The target was a DUF1883 domain-containing protein.

Target sequence: MEHLYWDLGTFAGGARFEVELRGSAARVCLMDVDHYQAYLDGGDYEYYGDFYNISPIVLEVPYDDRWYLVVDSNSGRVKVTFEQIFD

Starting antibody Fv: VH: EVQLLESGGGLVQPGGSLRLSCAVSGISLSDYFMNWVRQAPGKGLEWIGIIDDLGDTDYATWAKGRFTISRDNSKNTVYLQMNSLRAEDTAVYYCARDGSLLSSSSYFELWGQGTLVTVSS VL: DIQMTQSPSSVSASVGDRVTITCQSSPSINKYFVSWYQQKPGKAPKLLIYEGSSLQSGVPSRFSGSGSGTDFTLTISSLQPEDFATYYCGGIDYRSFLATFGGGTKVEIK

The two are predicted to dock like this:
Amino acid sequence: MEHLYWDLGTFAGGARFEVELRGSAARVCLMDVDHYQAYLDGGDYEYYGDFYNISPIVLEVPYDDRWYLVVDSNSGRVKVTFEQIFD
Amino acid sequence: EVQLLESGGGLVQPGGSLRLSCAVSGISLSDYFMNWVRQAPGKGLEWIGIIDDLGDTDYATWAKGRFTISRDNSKNTVYLQMNSLRAEDTAVYYCARDGSLLSSSSYFELWGQGTLVTVSS
Amino acid sequence: DIQMTQSPSSVSASVGDRVTITCQSSPSINKYFVSWYQQKPGKAPKLLIYEGSSLQSGVPSRFSGSGSGTDFTLTISSLQPEDFATYYCGGIDYRSFLATFGGGTKVEIK
């Protein structure tokens, strides 16, 4: 499955990322390292995010782990930028 | 093999207009974001702008109002329309494709050969 | 627009030397939107490093990228004859998607 992804590294629950999306609509989500591997393997996985057609998008890390930002779409290409944001 | 081929460069007088083409082969353009970048003789690279897969564009501040990027997916071609040309617009103009399908699309993965535009009396 | 300040503007080096090129952004940018390019005279630029540190396919492992925040580095661990070229950093502003390049670093034979 073609997708965009970034290994963000280790983050505590509560960390937040602002994502900007340009182009086609896409799912924009976080997966911990184990669920990202399951996603690659075509297995059952959990993710935290949704399908978006506008930005900015704010995602919150739900618990301490190593996290991936994953963007996938069935309908076209997207260009994605993101940055960690702080209160 | 994927190739980008710019054309339409040449000599033009100040105040004139010119349209450059970037013909894409080996892939369908409709799936990609495309950029124009220029390089004046002996100078560095200067990003001009981008067109996304939906046809929406963004430009460097200096290029807004004079340069327009468009695409014709049926011809697998991207265009750069340049108006009110000045001597400082003399450069080689490159088209460049955004990044890989399997990673970030925020870099210029594949470049054309370039086409020279000379703005002179 | 972001600014990318690249240094040095040129470096004279011998085959086998370690060469380091730096790029400073203003403001800071996410390392995943920093890239490095090689350009030989009369040729189009060629992507070397994407996402700050990832090596493009077909690029020798002597090239590496590092850095975060405002400071980014391209390193050539052992310079080869084919590495004499001009190198550019590139960066993307995360809010506007506007791109910019550094001014370039010419690597010349000593």

Every structure and binding effect described here was computationally predicted, not measured.

The first variant was L:D93H + L:Y94F, in CDR-L3 (H: and L: mark the binder's heavy and light chains, each numbered sequentially, and unprefixed residues are the target's). L:D93 had no consistent contact, while L:Y94 lay against F82 and E83 and hydrogen-bonded to T81 through its backbone. Carrying both mutations, the binder was predicted to bind better than the starting design, and it became the running best. L:H93 only grazed T81, but L:F94 spread across E18, E20, T81, F82 and E83. That broader packing probably helped, although neither mutation was tested alone.

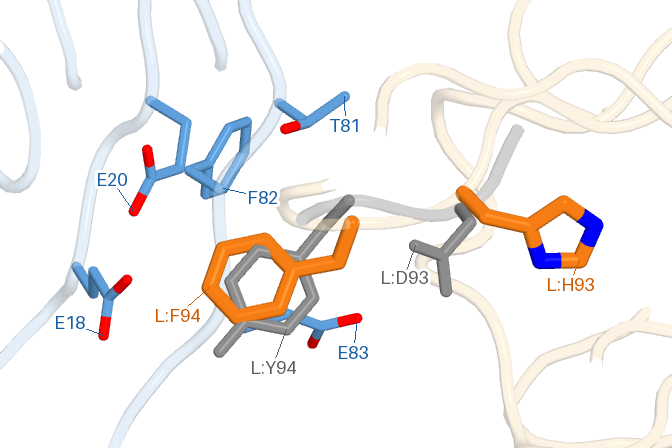
L:Y94F and L:D93H with E18, E20 and T81 to E83, showing old side chains in gray, new ones in orange and target residues in blue. In every panel, a dashed line is a polar contact in that particular model; only those that persist from model to model count as bonds in the text.

Next came H:D58E + L:Y32I. H:D58, in CDR-H2, formed a salt bridge with R22, and L:Y32, in CDR-L1, rested on W6 and hydrogen-bonded to the D7 backbone. If these mutations were made, the prediction said, binding would be severely compromised. H:E58 kept the salt bridge, and L:I32 touched W6 and F82, but an isoleucine side chain cannot hydrogen-bond to D7. That loss was a plausible cause, though the longer acid may also have fitted less well.

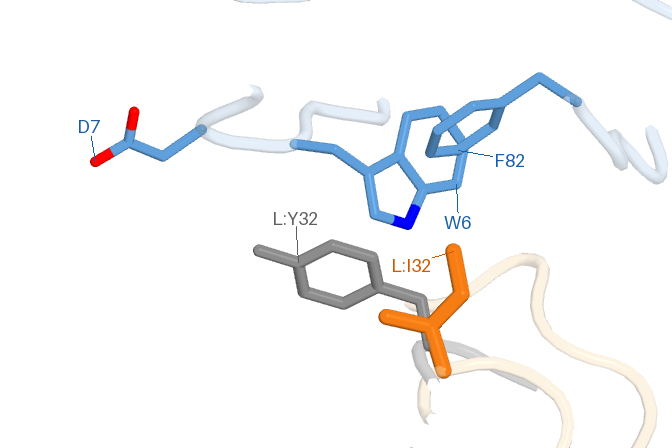
L:Y32I with target residues W6, D7 and F82.

H:D98L + L:F94W changed the CDR-H3 aspartate that paired with K79 and the ring lying across E18, E20 and T81 to E83. When it came to this pair, predicted binding got much worse. The binder could not be placed reliably, so there were no new contacts to interpret. Removing the lysine's charge partner and crowding a bulkier ring into CDR-L3 were both possible causes.

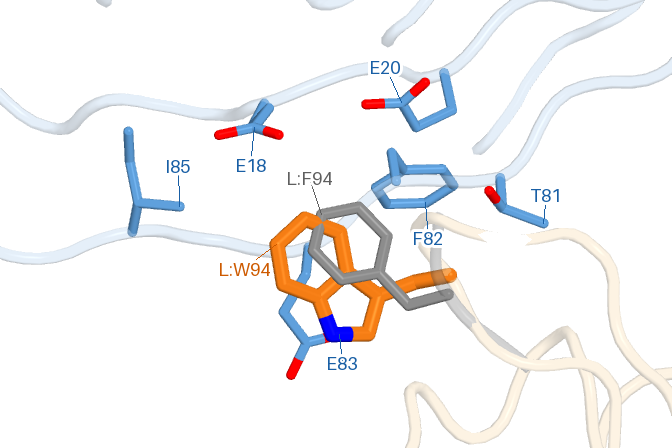
L:F94W with E18, E20, T81 to E83 and I85.

L:I92P + L:F94L altered that same ring and a CDR-L3 isoleucine that brushed K79 and T81. The computed binding call was a loss against the running best. L:P92 made no lasting contact, and L:L94 reached only E83. Leucine apparently could not cover the strand surface as a flat ring did, and proline may also have constrained the loop.

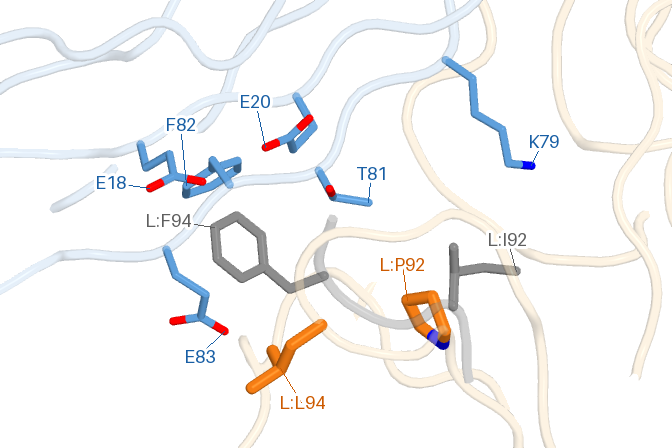
L:F94L and L:I92P with E18, E20, K79 and T81 to E83.

H:D31L + L:Y32Q replaced a CDR-H1 residue whose backbone hydrogen-bonded to R77, along with the tyrosine on W6 and D7. What this produced was far weaker predicted binding. No trustworthy bound arrangement emerged, leaving the cause uncertain. Glutamine can form hydrogen bonds, but it offers no aromatic face to a tryptophan.

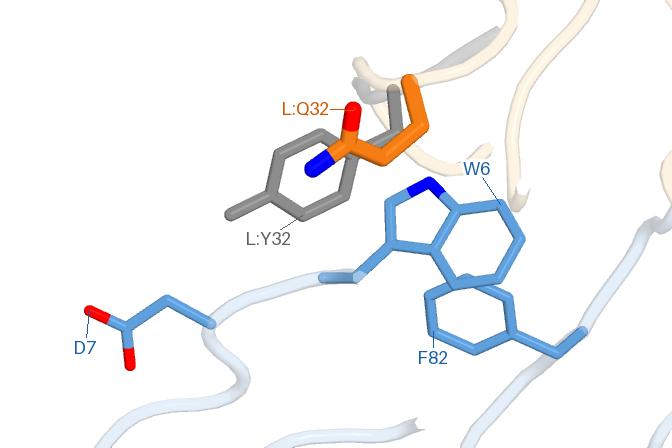
L:Y32Q laid onto the earlier design's pose, with W6, D7 and F82.

L:N30L + L:Y32M lay entirely in CDR-L1, where L:N30 hydrogen-bonded to the F82 backbone and, through its own backbone, to E83, while L:Y32 held W6 and D7. With these mutations, the binder was expected to bind worse than the running best. L:L30 leaned on F82 and L:M32 on W6, but the hydrogen bonds were gone. Nonpolar contact seemed a poor substitute for bonding to the target's exposed backbone.

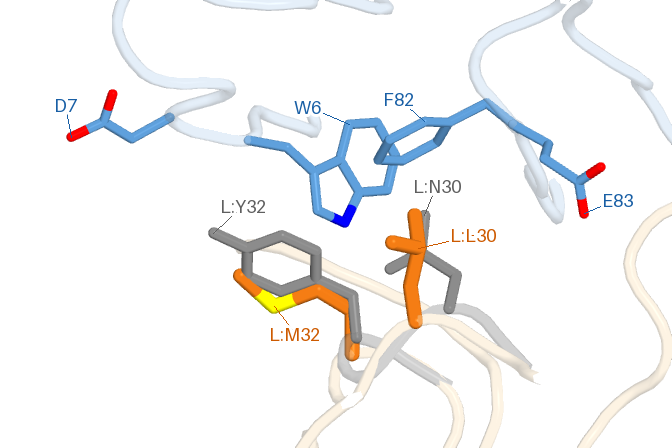
L:Y32M and L:N30L with W6, D7, F82 and E83.

H:D98W + L:F97K involved two neighbours of K79. H:D98 formed a salt bridge with it, and L:F97, in CDR-L3, covered E20 to R22 and K79 to T81. Were this pair introduced, binding was predicted to suffer badly. H:W98 still touched K79 without balancing its charge, and L:K97 merely skimmed E20 and R22. Elsewhere, H:D52 gained packing against R22 and H:D53 lost its bond to the R77 backbone. Removing both an acid and a broad ring, while adding positive charge near R22 and K79, probably explained the drop.

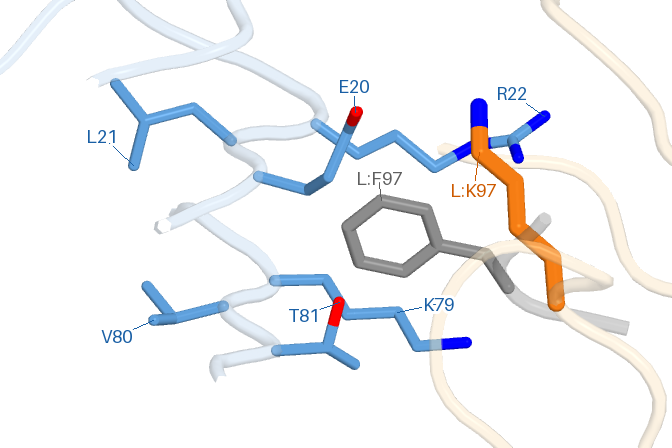
L:F97K with E20 to R22 and K79 to T81.

In H:D56L + L:Y32L, leucines replaced a CDR-H2 aspartate whose backbone bonded to R22 and the tyrosine contacting W6 and D7. Here, modelled binding got much worse. H:L56 had no stable contact, L:L32 sat against W6 and F82 without bonding to D7, and H:D31 lost its backbone bond to R77. The likely cost was the loss of hydrogen bonds from both chains.

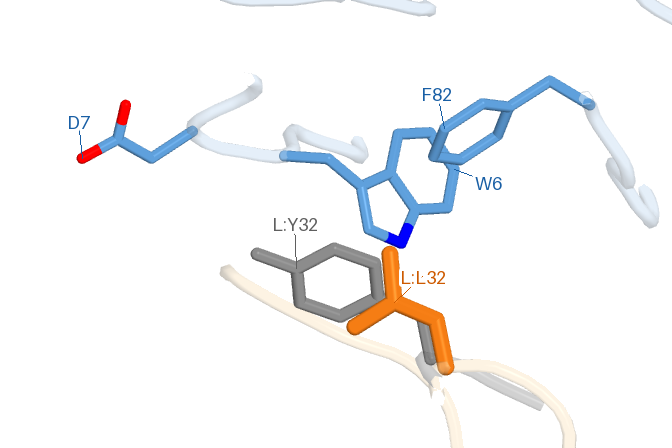
L:Y32L with W6, D7 and F82.

L:Y32H + L:F94S exchanged both the ring at W6 and D7 and the ring spanning E18, E20 and T81 to E83. The predicted verdict on binding was a loss. L:H32 kept W6 but missed D7, perhaps because histidine is shorter. L:S94 hydrogen-bonded to E83 and, by its backbone, to T81, while L:R95 gained a salt bridge with E83. These polar additions apparently did not repay the lost packing and D7 bond.

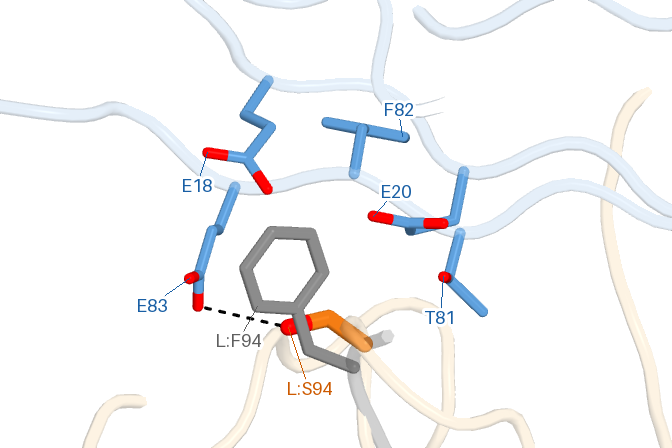
L:F94S with E18, E20 and T81 to E83.

H:D52Y + H:S105E was confined to the heavy chain. H:D52, in CDR-H2, formed a salt bridge with R22 and touched G23, whereas H:S105, in CDR-H3, had no regular partner. What the pair produced was much tighter predicted binding, and it joined L:D93H + L:Y94F in the running best. H:Y52 lay against R22 and K79, while H:E105 packed along K79 and hydrogen-bonded to the V80 backbone. Packing of H:L54 on G23 and H:S104 on W6 was lost.

Arginine and lysine have long side chains that pack well against aromatic rings, and R22 still had H:D58 as a charge partner. Glutamate, meanwhile, reaches farther than serine. Enclosing K79 and adding a backbone anchor probably drove the gain, but the credit belonged to the pair.

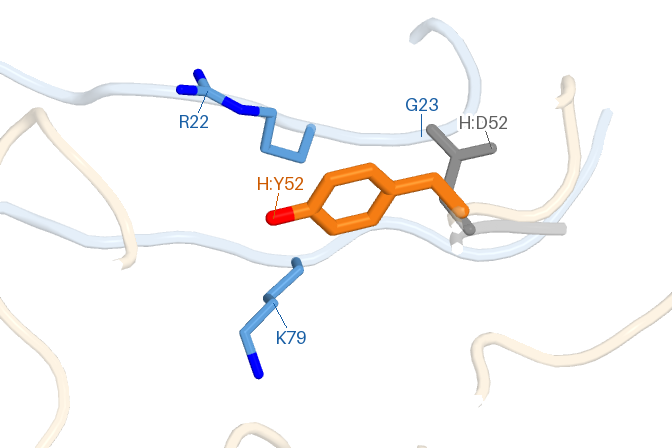
H:D52Y with R22, G23 and K79.

On that background, L:N30P + L:I92D replaced the asparagine bonded to the F82 backbone and the isoleucine now resting against K79. Carrying these, the binder was predicted to bind far worse than the running best. Neither new residue kept a contact, and the binder shifted on the target. H:S100 and H:L101 picked up contacts along R77 to K79, but L:Y32 left W6 and D7, and L:F33 left V80. Proline may have distorted CDR-L1, and the new aspartate found no salt bridge to compensate.

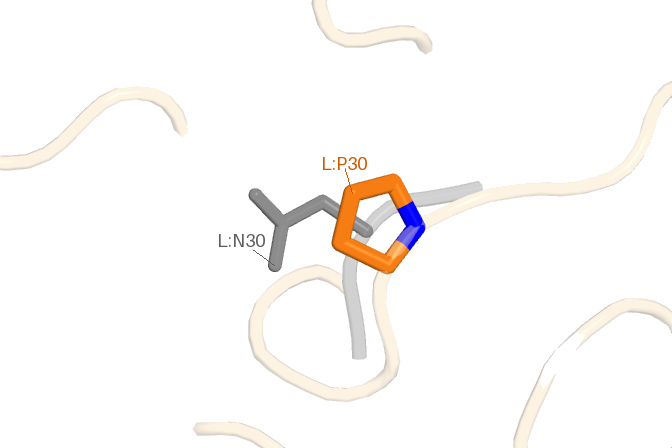
L:N30P with the old binder laid onto the new pose and no target residue near enough to draw.

H:I50D + L:F94K put charges where a CDR-H2 isoleucine touched K79 and the phenylalanine covered E18 and T81 to E83. If these were made, binding would be expected to fall sharply. Both formed salt bridges, H:D50 with K79 and L:K94 with E83, yet the ring's broad coverage disappeared, as did the bonds from H:D53 to S24 and L:R95 to T81. Charged groups must shed water to enter an interface, and these bridges may not have covered that cost.

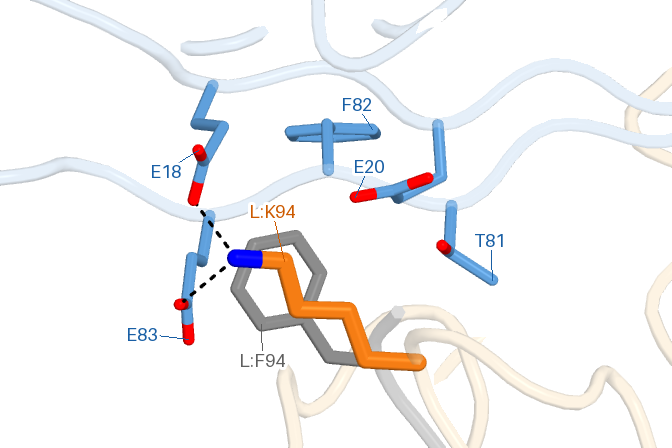
L:F94K with E18, E20 and T81 to E83.

H:D56L + L:Y32S changed an aspartate now only brushing R22 and, again, the tyrosine on W6 and D7. As for this combination, computed binding got much worse. H:L56 had no persistent contact and L:S32 scarcely reached W6. H:Y52 also came off K79, and L:N30 lost its bond to F82. Serine has a hydroxyl, but was presumably too short to place it where tyrosine did.

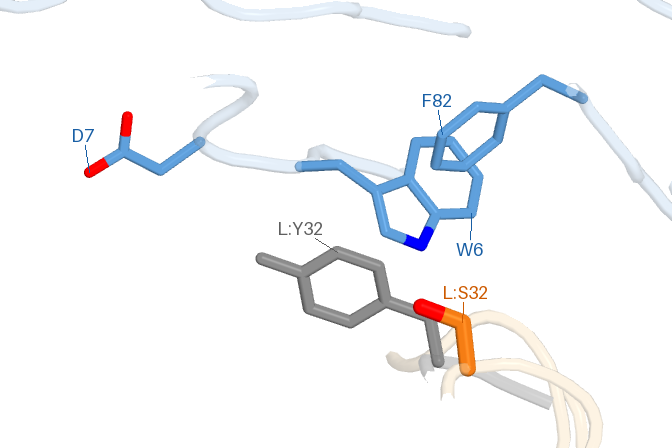
L:Y32S with W6, D7 and F82.

H:D56R + H:S106P involved light contacts, H:D56 with R22 and the CDR-H3 residue H:S106 with K79. The modelled binding call was a large loss. H:R56 pressed against R22, bringing like charges together, and H:P106 held no contact. H:I50 lost K79, and L:R95 lost its backbone bond to T81. Charge repulsion, a stiffened loop beside H:E105, or both could have been responsible.

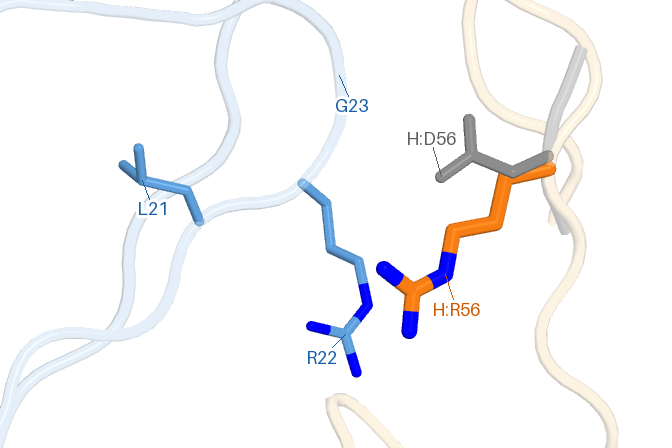
H:D56R with L21, R22 and G23.

H:Y52E + L:F94Y replaced the ring against R22 and K79 and restored the original tyrosine over E18 and T81 to E83. The result was far weaker predicted binding. H:E52 formed a salt bridge with R22 but missed K79, while H:F33 lost G23 and R77, and H:D53 lost S24. L:Y94 packed broadly and added hydrogen bonds to E18, so wide coverage there was not unique to phenylalanine. The contacts pointed toward the heavy-chain mutation as the cause, without isolating it.

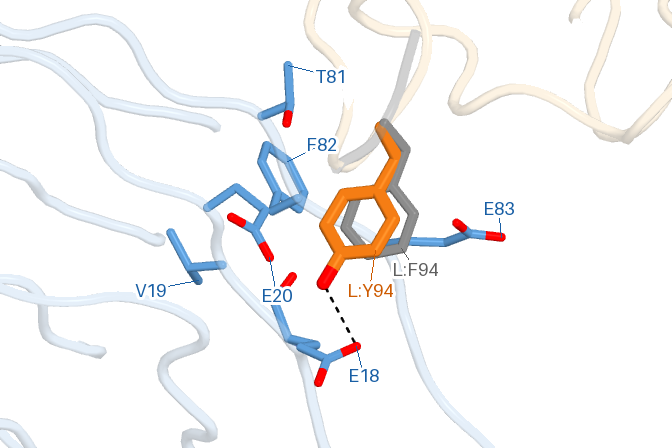
L:F94Y with E18 to E20 and T81 to E83.

H:L101I + L:F97L altered a CDR-H3 leucine touching target residue L4 and the ring covering E20 to R22 and K79 to T81. With this pair, the binder was predicted to bind much worse than the running best. H:I101 kept its contact, but L:L97 no longer reached the target's L21 or V80. The bonds from L:Y32 to D7 and L:R95 to T81 also went. Leucine may have been too small to seat the light chain across both strands.

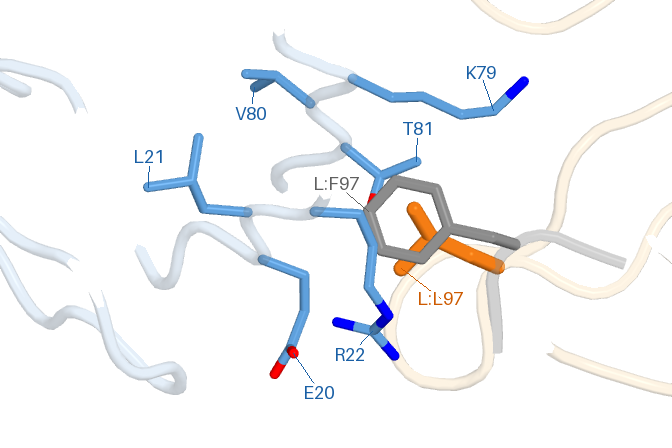
L:F97L with E20 to R22 and K79 to T81.

H:Y52W + H:L54I changed the tyrosine on R22 and K79 and a CDR-H2 leucine grazing G23 and S24. If both were made, binding would be compromised, according to the prediction. H:W52 kept the same partners, while H:I54 made no dependable contact. Despite new contacts with R77 and E2 elsewhere, H:I50 lost K79, H:D53 lost S24, and H:D58 lost its salt bridge to R22. The larger ring may have displaced its neighbours.

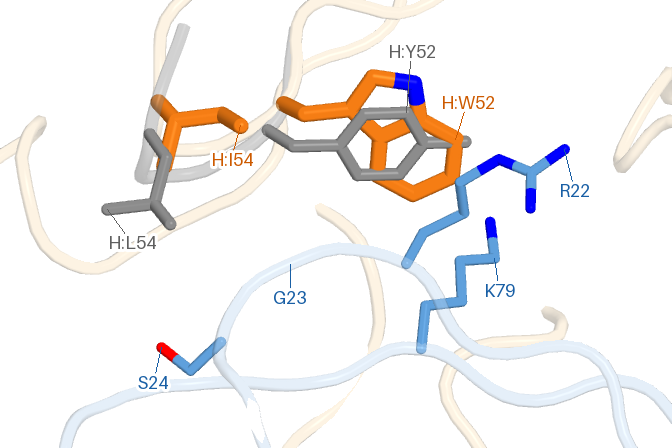
H:Y52W and H:L54I with R22, G23, S24 and K79.

The best design overall carried H:D52Y + H:S105E + L:D93H + L:Y94F. It was predicted to bind far better than the start, with a confidently modelled interface.

Its sequence: VH: EVQLLESGGGLVQPGGSLRLSCAVSGISLSDYFMNWVRQAPGKGLEWIGIIYDLGDTDYATWAKGRFTISRDNSKNTVYLQMNSLRAEDTAVYYCARDGSLLSSESYFELWGQGTLVTVSS VL: DIQMTQSPSSVSASVGDRVTITCQSSPSINKYFVSWYQQKPGKAPKLLIYEGSSLQSGVPSRFSGSGSGTDFTLTISSLQPEDFATYYCGGIHFRSFLATFGGGTKVEIK

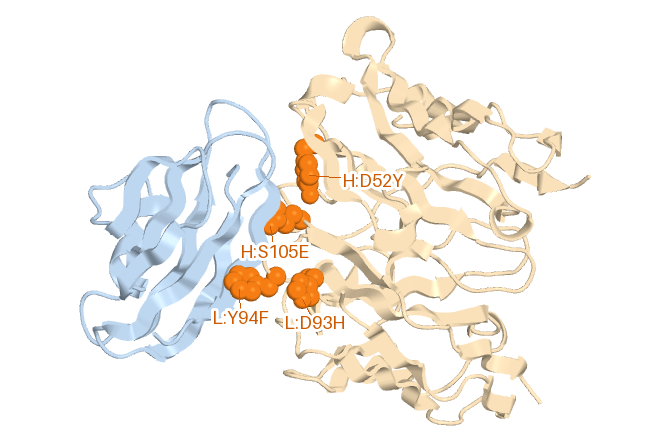
The whole final complex, with the target pale blue, the binder pale orange and side chains that differ from the start as orange spheres.

The predictions favored a binder that laid aromatic rings across the target's strands and hydrogen-bonded to its backbone. Because mutations came in pairs, the preferences at individual positions remained inferences. Around R22 and K79, the favored arrangement mixed packing with charge: tyrosine at H:52, phenylalanines at H:33 and L:97, isoleucines at H:50 and L:92, and aspartates at H:58 and H:98 for salt bridges. Glutamate at H:105 supplied the reach to the V80 backbone.

Elsewhere, the predictions favored phenylalanine at L:94 over E18 and T81 to E83, asparagine at L:30 for the F82 backbone, and tyrosine at L:32. No replacement tried at L:32 reproduced both the packing on W6 and the bond to D7.

The changes to avoid, on this computed evidence, were shrinking the rings at L:32, L:94 and L:97, enlarging H:52 or L:94 to tryptophan, removing the acid at H:98, adding positive charge beside R22, and putting proline into the contact loops. Variants that gave up broad aromatic packing were predicted to bind worse even when they gained a salt bridge.